# Reading an antibody interface on a CHC2-type zinc finger protein

Our target is a CHC2-type zinc finger domain-containing protein from Alphaproteobacteria, and the sequence used here may be just one domain of it.

Target sequence: MRKIAFDHINRAALSNAPLLLSRWLPDGRRLGHEWTARNPRRADRKPGSFRVNVLSGRWADFATGDRGRDLISLAAYLFTNDDQGEAARRLAEALEVSLYEK

The starting binder is an antibody Fv with a heavy and a light chain: VH: EVQLVQSGAEVKKPGSSVKVSCKASGYTDNDYTISWVRQAPGQGLEWMGEILLVFDSAYYAQKFQGRVTITADESTSTAYMELSSLRSEDTAVYYCARDDGFGTLLWYWGQGTLVTVSS VL: NFMLTQPHSVSESPGKTVTISCTRSSGSIRDSFVQWYQQRPGSAPTTVIYRRNRRPSGVPDRFSGSIDSSSNSASLTISGLKTEDEADYYCQSWDISAPTYVFGGGTKLTVL

Modelled complex:
């Protein structure tokens, strides 16, 4: 049984963070080390509550308390219904890196 | 084979609006954007905007902001692009293109819809 | 904002190799993925290269994509050139700062 290379995929995602975040959250803007946007998973009318640190990949919605520690968890939150394995698979494909550990 | 089928050609007068449809063979978990691109006769490709299907959220190129509206109806697997205040320079073939999955940037294109704007 | 510049036309004989360039005017060509589209006369575009160098299913392996950081450009290379390769070719990339898609102006390939 092959293990998903979460750390390797997260590092690859983080190396491409401005590209990914501009695609995932196109109404956001970069302010220093944070990408700040409305949360697209809810009818968010308050700018600035949803923030992603572009250096670490940690993210939070300060209005709801939803949060995660990396860009795989963010992708799962936004696109794969909290399925981190599926998010990792899609990210590995998009970033052209191996899905599995050796 | 990916199938995107667009509505038929239209002839419009200046000042009117046009709404072009783009029907997919069914949205899947992998179909997360539909983009709209136009091509004036003898000219290149020009991106107009996209809709992120999961969020029902549309984003537009600056040139078209205020004149274009992109929507989708998941129940019929159909996206729409409406362009208002038509001018003769809006005469073009209008294409839809879907992104195959998670923003992979692999696009599948519709057949195109000719919109002619003439007085 | 940046532009993508392509030669207006290129030509080459059947069986030979042609390379079409796509030069980014500002920022790095490596900042975003590059796609290539083929458009035959009267037809919709089709994707021949995505994510810099990937081929969709059904695209022959004689089509390849590459990046050259020193010239800040992407290239589409078609080897074993065939008459059915006569088409317009467009590069495309994503401008993070806008954000927007940017298309090159297109290149008409003639196979003599």
């Amino acid at each position: 049984m092959r293990k998903i290379a979460f750390d390797h995929i997260n590092r690859a995602a983080l190396s491409n963070a401005p590209l990914l975040l501009s695609r995932w959250l196109p109404d956001g803007r970069r302010l220093g080390h944070e990408w700040t946007a409305r949360n697209p998973r809810r009818a968010d009318r308050k700018p600035g509550s949803f923030r992603v640190n572009v250096l670490s990949g940690r993210w939070a919605d300060f209005a709801t308390g939803d949060r995660g520690r990396d860009l795989i968890s963010l992708a799962a939150y936004l696109f794969t219904n909290d399925d981190q394995g599926e998010a990792a698979r899609r990210l590995a494909e998009a970033l052209e890196v191996s899905l599995y550990e050796k | 084979e990916v199938q995107l089928v667009q509505s038929g050609a239209e002839v419009k007068k200046p000042g009117s609006s046009v709404k072009v449809s783009c029907k997919a063979s069914g949205y899947t978990d992998n179909d997360y954007t539909i983009s709209w691109v136009r091509q004036a006769p003898g000219q290149g490709l020009e991106w107009m905007g996209e809709i992120l299907l999961v969020f029902d959220s549309a984003y537009y190129a600056q040139k078209f902001q205020g004149r274009v509206t992109i929507t989708a109806d998941e129940s019929t697997s159909t996206a729409y692009m409406e362009l208002s205040s038509l001018r003769s320079e809006d005469t073009a073939v209008y294409y839809c293109a879907r992104d195959d999955g998670f923003g992979t940037l692999l696009w599948y294109w519709g057949q195109g819809t000719l919109v002619t704007v003439s007085s | 904002n940046f532009m993508l510049t392509q030669p207006h036309s290129v030509s080459e004989s059947p069986g030979k190799t042609v390379t079409i360039s796509c030069t980014r005017s500002s920022g790095s060509i490596r900042d975003s993925f590059v796609q290539w589209y083929q458009q035959r006369p009267g037809s919709a575009p089709t994707t021949v290269i995505y994510r810099r160098n990937r081929r969709p299913s059904g695209v022959p392996d004689r089509f390849s994509g590459s990046i050259d950081s020193s010239s800040n450009s992407a290239s589409l290379t078609i080897s074993g050139l065939k008459t059915e390769d006569e088409a317009d070719y467009y590069c495309q990339s994503w401008d993070i700062s806008a954000p927007t898609y940017v298309f090159g102006g297109g290149t008409k390939l003639t196979v003599l």

The site on the target is mostly helical, taking in Leu19, Ser22, Arg23, Trp24, Leu78, Phe79, Arg90 and Leu91, with loop residues such as Pro26, Pro40 and Glu96. Numbering runs sequentially along each chain, and binder residues are marked heavy or light.

Each mutant is compared with its parent, the best design up to that point. Every structure, and every gain, loss or tie, is a computational estimate and has not been measured.

## 1. Light Phe33Tyr

Light Phe33, in CDR-L1, rests against target Leu19. Can you tell me whether Phe33Tyr weakens or strengthens the binder's grip?

It weakens the predicted grip severely, so we keep the parent. The mutant cannot be placed reliably on the target, leaving no contacts to inspect. Perhaps the added hydroxyl finds neither room nor a hydrogen-bond partner.

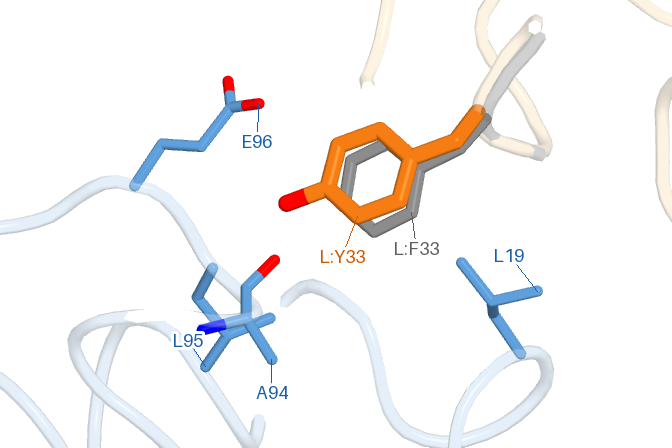
Light Phe33Tyr laid onto the parent's pose, with the old side chain gray, the new one orange, and target Leu19, Ala94, Leu95 and Glu96 blue. Each close-up shows one of several predicted models, with close polar atoms joined by dashes; the text follows the consensus of the predictions, so the two can differ.

## 2. Heavy Gly101Ile

Heavy Gly101, in CDR-H3, has no lasting contact with the target. What happens to binding when the binder carries Gly101Ile?

Predicted binding improves, and this mutant becomes the parent. The isoleucine lies against target Phe79 and makes a backbone hydrogen bond to target Trp24. Heavy Val54 also reaches Phe79, although heavy Phe102 leaves target Trp24 and light Arg51 leaves target Ala94. A branched side chain probably covers hydrophobic surface while steadying a flexible loop.

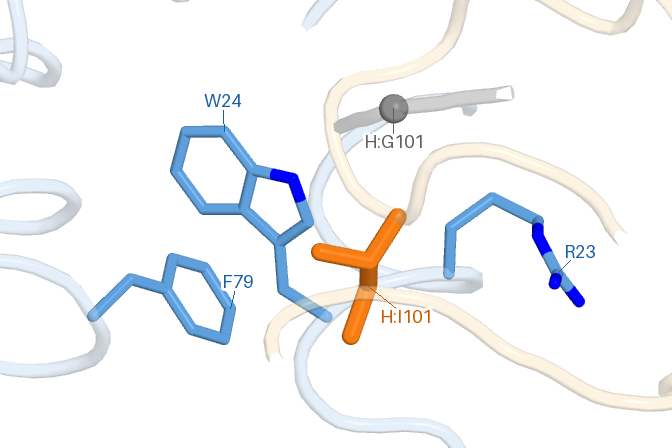
Heavy Gly101Ile, with the old binder laid onto the new pose, beside target Arg23, Trp24 and Phe79.

## 3. Heavy Phe102Ile

Next door, heavy Phe102 sits against target Phe79, Arg90 and Leu91. Does Phe102Ile cost us anything?

No appreciable cost is predicted, nor a gain, and the parent stays. Isoleucine touches the same residues, while light Trp94 loses contact with target Leu19. A sizeable hydrophobic side chain seems sufficient here, even without a ring.

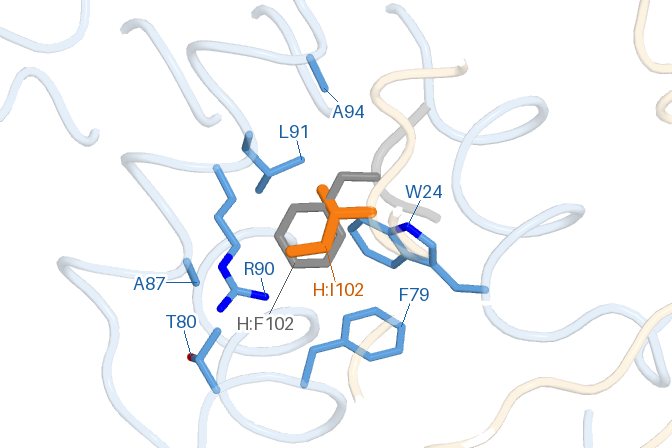
Heavy Phe102Ile among target residues including Phe79, Arg90 and Leu91.

## 4. Light Tyr101Phe

Light Tyr101, in CDR-L3, hydrogen-bonds to target Arg23 in the starting design but only grazes it in the current parent. Would the binder bind better or worse after Tyr101Phe?

Better, by prediction, and we carry the mutation forward. The phenylalanine settles against target Arg23. A hydroxyl without a good partner is costly to bury, so removing it may let the ring approach the arginine more comfortably.

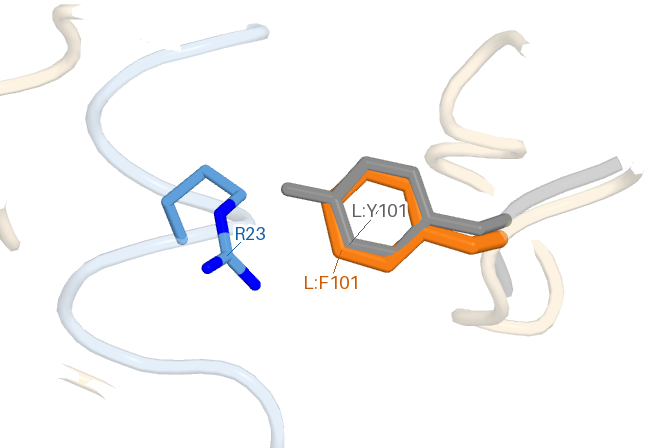
Light Tyr101Phe beside target Arg23.

## 5. Heavy Phe55Met

Heavy Phe55, in CDR-H2, spans target Pro40, Leu78 and Phe79. Would you say Phe55Met favours or disfavours binding?

It disfavours computed binding and is set aside. Methionine keeps target Pro40 and Phe79 but misses Leu78, and light-chain contacts with target Asn16, Trp35 and Glu96 lapse. A slim, flexible chain probably covers this patch less fully than a broad ring.

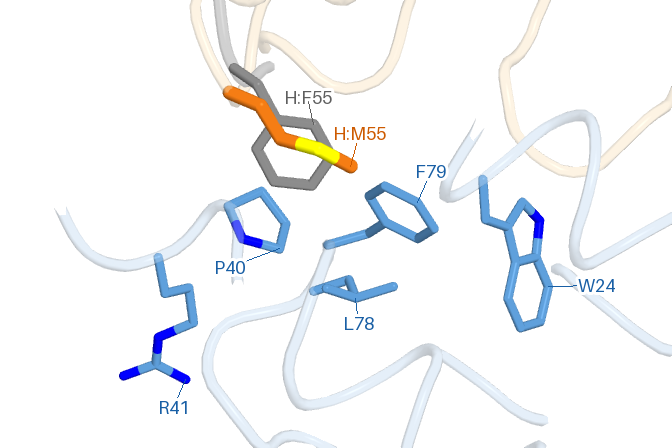
Heavy Phe55Met with target residues including Pro40, Leu78 and Phe79.

## 6. Heavy Gly103Val

Heavy Gly103, in CDR-H3, only brushes target Leu20 and Ala94. Does Gly103Val weaken or strengthen the grip?

Neither: the modelled grip is essentially unchanged, and glycine stays. Valine meets target Leu19, Leu20 and Arg23, and heavy Phe102 gains target Ala75. However, light Phe33 loses target Asn16, and light Tyr50 loses its hydrogen bond to target Glu96. The gains and losses may simply cancel.

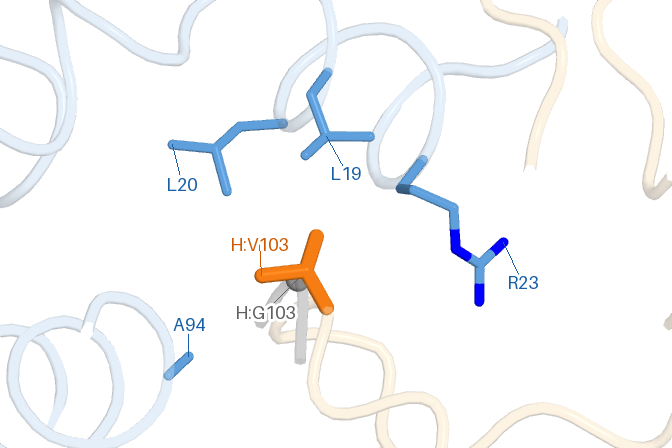
Heavy Gly103Val with target Leu19, Leu20, Arg23 and Ala94.

## 7. Heavy Val54Met

Heavy Val54, in CDR-H2, leans on target Phe79. What becomes of binding with Val54Met?

It is expected to deteriorate, so valine remains. Methionine still touches target Phe79 but finds no new partner, while heavy Tyr59 loses target Asp27 and the light chain loses contacts with target Asn16 and Glu96. The extra length may nudge the binder out of position.

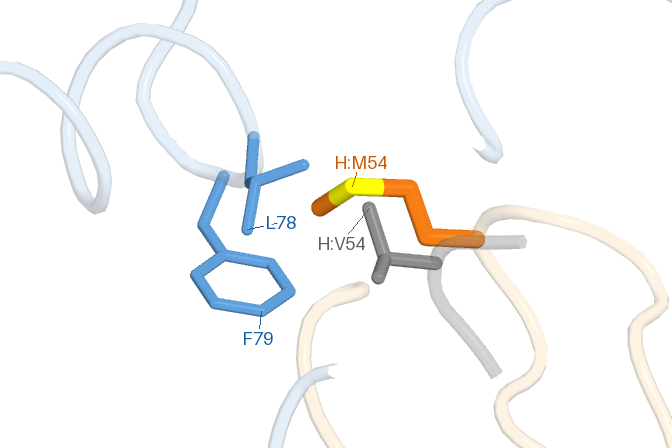
Heavy Val54Met beside target Leu78 and Phe79.

## 8. Heavy Phe55Ile

We return to heavy Phe55 and its patch of target Pro40, Leu78 and Phe79. Is there a price for Phe55Ile?

Yes, predicted binding falls, and the parent stands. Isoleucine misses target Leu78. Heavy Phe102 gains target Ala75, but the hydrogen bond from heavy Ile101 to target Trp24 goes, as do contacts with target Pro26 and Asn16. This shorter, branched side chain apparently lacks the ring's reach.

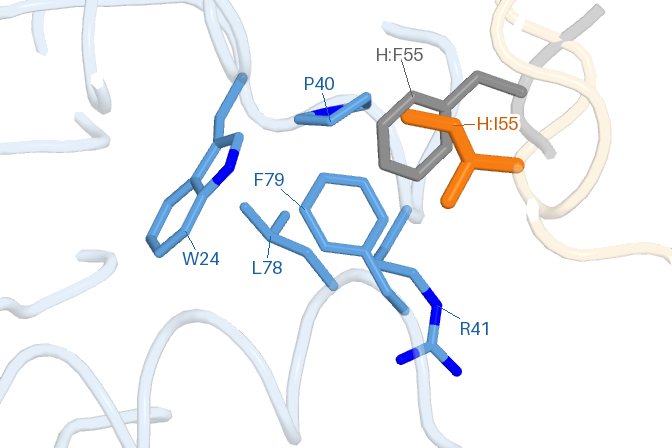
Heavy Phe55Ile with target residues including Trp24, Pro40, Leu78 and Phe79.

## 9. Heavy Phe102Asp

Heavy Phe102 touches target Phe79, Arg90 and Leu91. Should we expect better or worse binding after Phe102Asp?

Far worse, the prediction says, and we keep phenylalanine. No dependable bound arrangement emerges. Aspartate could in principle pair with target Arg90, but it probably strands a charge against hydrophobic surface. Since isoleucine is tolerated, nonpolar bulk looks like the requirement.

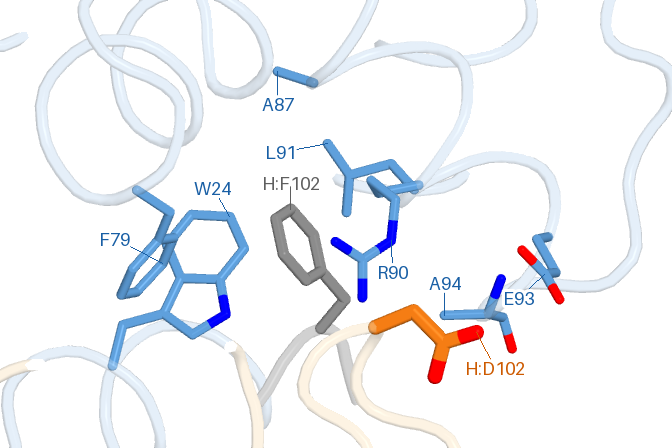
Heavy Phe102Asp laid onto the parent's pose, near target residues including Phe79, Arg90 and Leu91.

## 10. Light Trp94Asn

Light Trp94, in CDR-L3, lies across target Leu19, Ser22 and Arg23 and hydrogen-bonds to that serine. Does Trp94Asn favour or disfavour binding?

It strongly disfavours modelled binding and is dropped. Asparagine scarcely reaches target Leu19, and light Ile96 loses target Ser22 and Trp35. New heavy-chain contacts with target Trp24 and Ala94 do not compensate. A small amide presumably cannot replace the indole's combination of broad surface and hydrogen bonding.

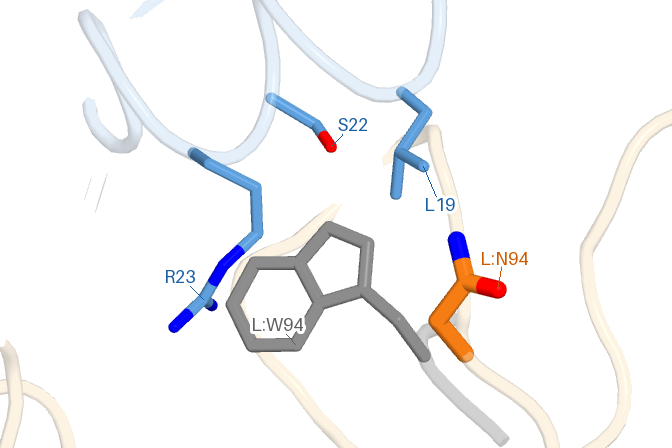
Light Trp94Asn with target Leu19, Ser22 and Arg23.

## 11. Heavy Asp31Asn

Heavy Asp31, in CDR-H1, forms a salt bridge with target Arg90. Who can say whether Asp31Asn loosens or tightens the grip?

It tightens the predicted grip greatly, giving us a new parent. Asparagine nestles against target Phe79 and hydrogen-bonds to its backbone. Heavy Ile101 adds packing against target Trp24, and heavy Thr104 against target Ala94. Unlike a carboxylate, an amide can donate a hydrogen bond, which may explain the closer fit. Target Arg90 also has a salt-bridge partner in heavy Asp29.

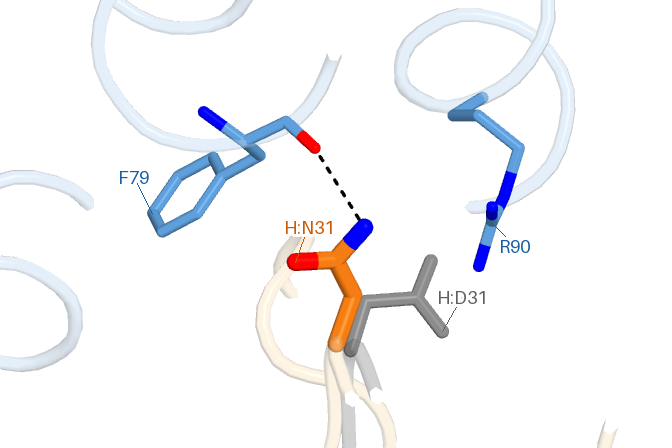
Heavy Asp31Asn with target Phe79 and Arg90.

## 12. Light Pro99Trp

Light Pro99, in CDR-L3, sits against target Pro26. How does binding respond to Pro99Trp?

Computed binding deteriorates, so proline stays. Tryptophan keeps target Pro26 and adds a hydrogen bond to the backbone of target Ser22. Yet light Trp94 and light Ile96 lose their packing against that serine, as heavy Ile101 does against target Trp24. The bulky newcomer may displace useful neighbours.

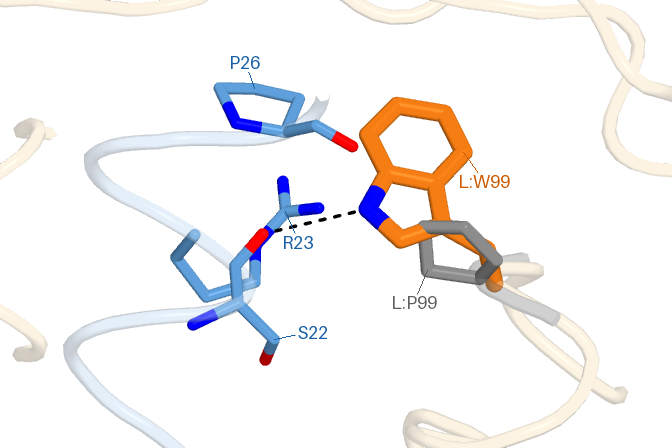
Light Pro99Trp with target Ser22, Arg23 and Pro26.

## 13. Light Phe33Leu

In this parent, light Phe33 touches target Asn16 and Leu19. Do we pay anything for Phe33Leu?

No, predicted binding holds about level, and the parent is retained. Leucine keeps target Leu19 but not Asn16, while light Arg51 and light Pro99 lose packing against target Glu96 and Pro26, respectively. Taken with the tyrosine result, this suggests that a wholly nonpolar side chain matters more here than aromaticity.

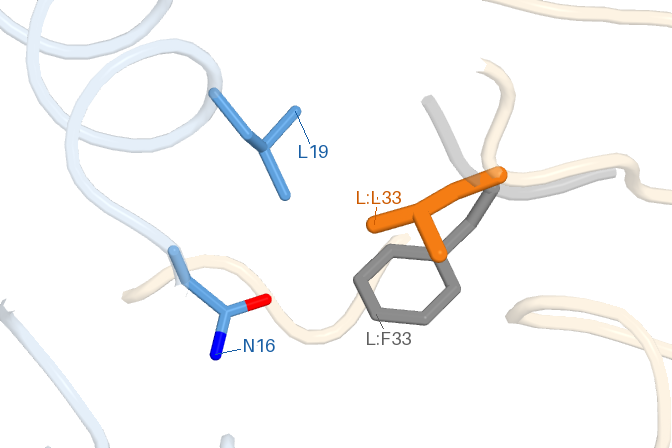
Light Phe33Leu beside target Asn16 and Leu19.

## 14. Heavy Phe55Leu

Heavy Phe55 still covers target Pro40, Leu78 and Phe79. Would binding be better or worse after Phe55Leu?

Worse, as modelled, and the mutation is not kept. Leucine holds target Pro40 and Phe79, and heavy Leu52 slips off target Pro26. Methionine, isoleucine and leucine all miss target Leu78, so the ring's span is the likely advantage.

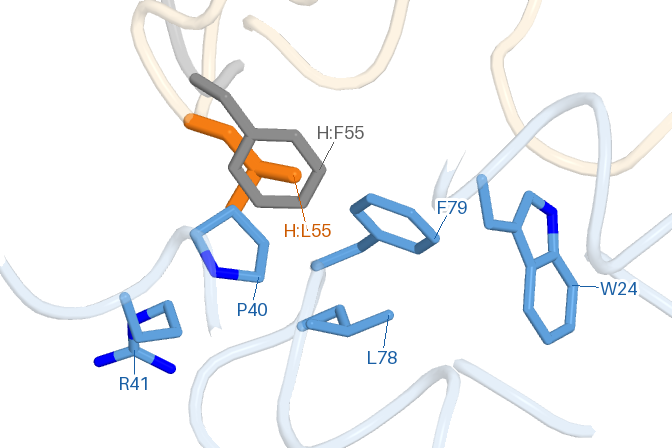
Heavy Phe55Leu with target residues including Pro40, Leu78 and Phe79.

## 15. Heavy Leu52Met

Heavy Leu52, in CDR-H2, rests on target Pro26. What is your view: does Leu52Met favour or disfavour binding?

It disfavours predicted binding, and the parent stands. Methionine preserves that contact, but heavy Tyr59 loses target Asp27 and heavy Thr104 loses target Ala94. The local contacts do not explain the result, though a small shift of the binder might.

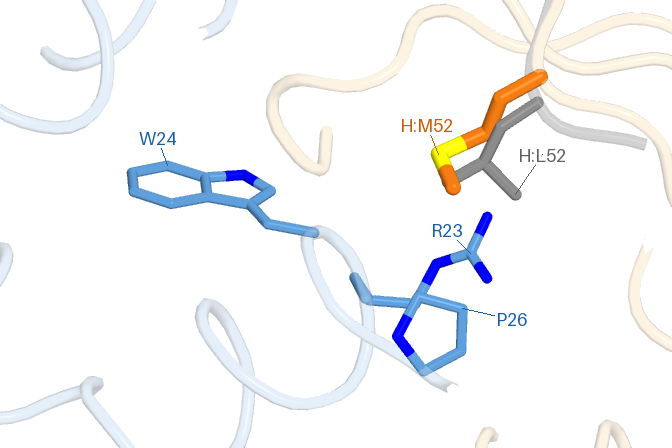
Heavy Leu52Met with target Arg23, Trp24 and Pro26.

## What this target wants

The best design in the series carries heavy Asp31Asn + heavy Gly101Ile + light Tyr101Phe. It is predicted to bind far better than the start, with a confidently modelled interface.

Its sequence: VH: EVQLVQSGAEVKKPGSSVKVSCKASGYTDNNYTISWVRQAPGQGLEWMGEILLVFDSAYYAQKFQGRVTITADESTSTAYMELSSLRSEDTAVYYCARDDIFGTLLWYWGQGTLVTVSS VL: NFMLTQPHSVSESPGKTVTISCTRSSGSIRDSFVQWYQQRPGSAPTTVIYRRNRRPSGVPDRFSGSIDSSSNSASLTISGLKTEDEADYYCQSWDISAPTFVFGGGTKLTVL

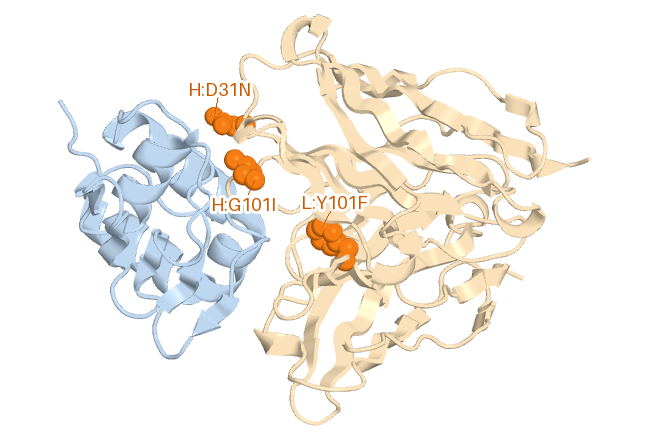
The whole final complex, with the target pale blue, the binder pale orange and the side chains that differ from the start as orange spheres.

Around target Phe79, the predictions favour a hydrophobic cluster: compact valine at heavy 54, a phenyl ring at heavy 55, isoleucine at heavy 101, and phenylalanine or isoleucine at heavy 102. Beside it, they prefer a neutral amide to an acid at heavy 31.

Along target Leu19 to Pro26, they favour tryptophan at light 94, phenylalanine at light 101, phenylalanine or leucine at light 33, proline at light 99 and leucine at heavy 52. Modelled salt bridges join heavy Asp29 to target Arg90, heavy Glu50 to target Arg23, and light Arg51 and Arg54 to target Glu96, although no mutant tests them.

The predictions argue against a hydroxyl on the ring at light 33 or 101, an acid at heavy 102, a small polar residue at light 94 and aliphatic replacements at heavy 55. They also disfavour methionine at heavy 52 or 54 and tryptophan at light 99, so weigh any contact a mutation keeps or adds against what its neighbours give up.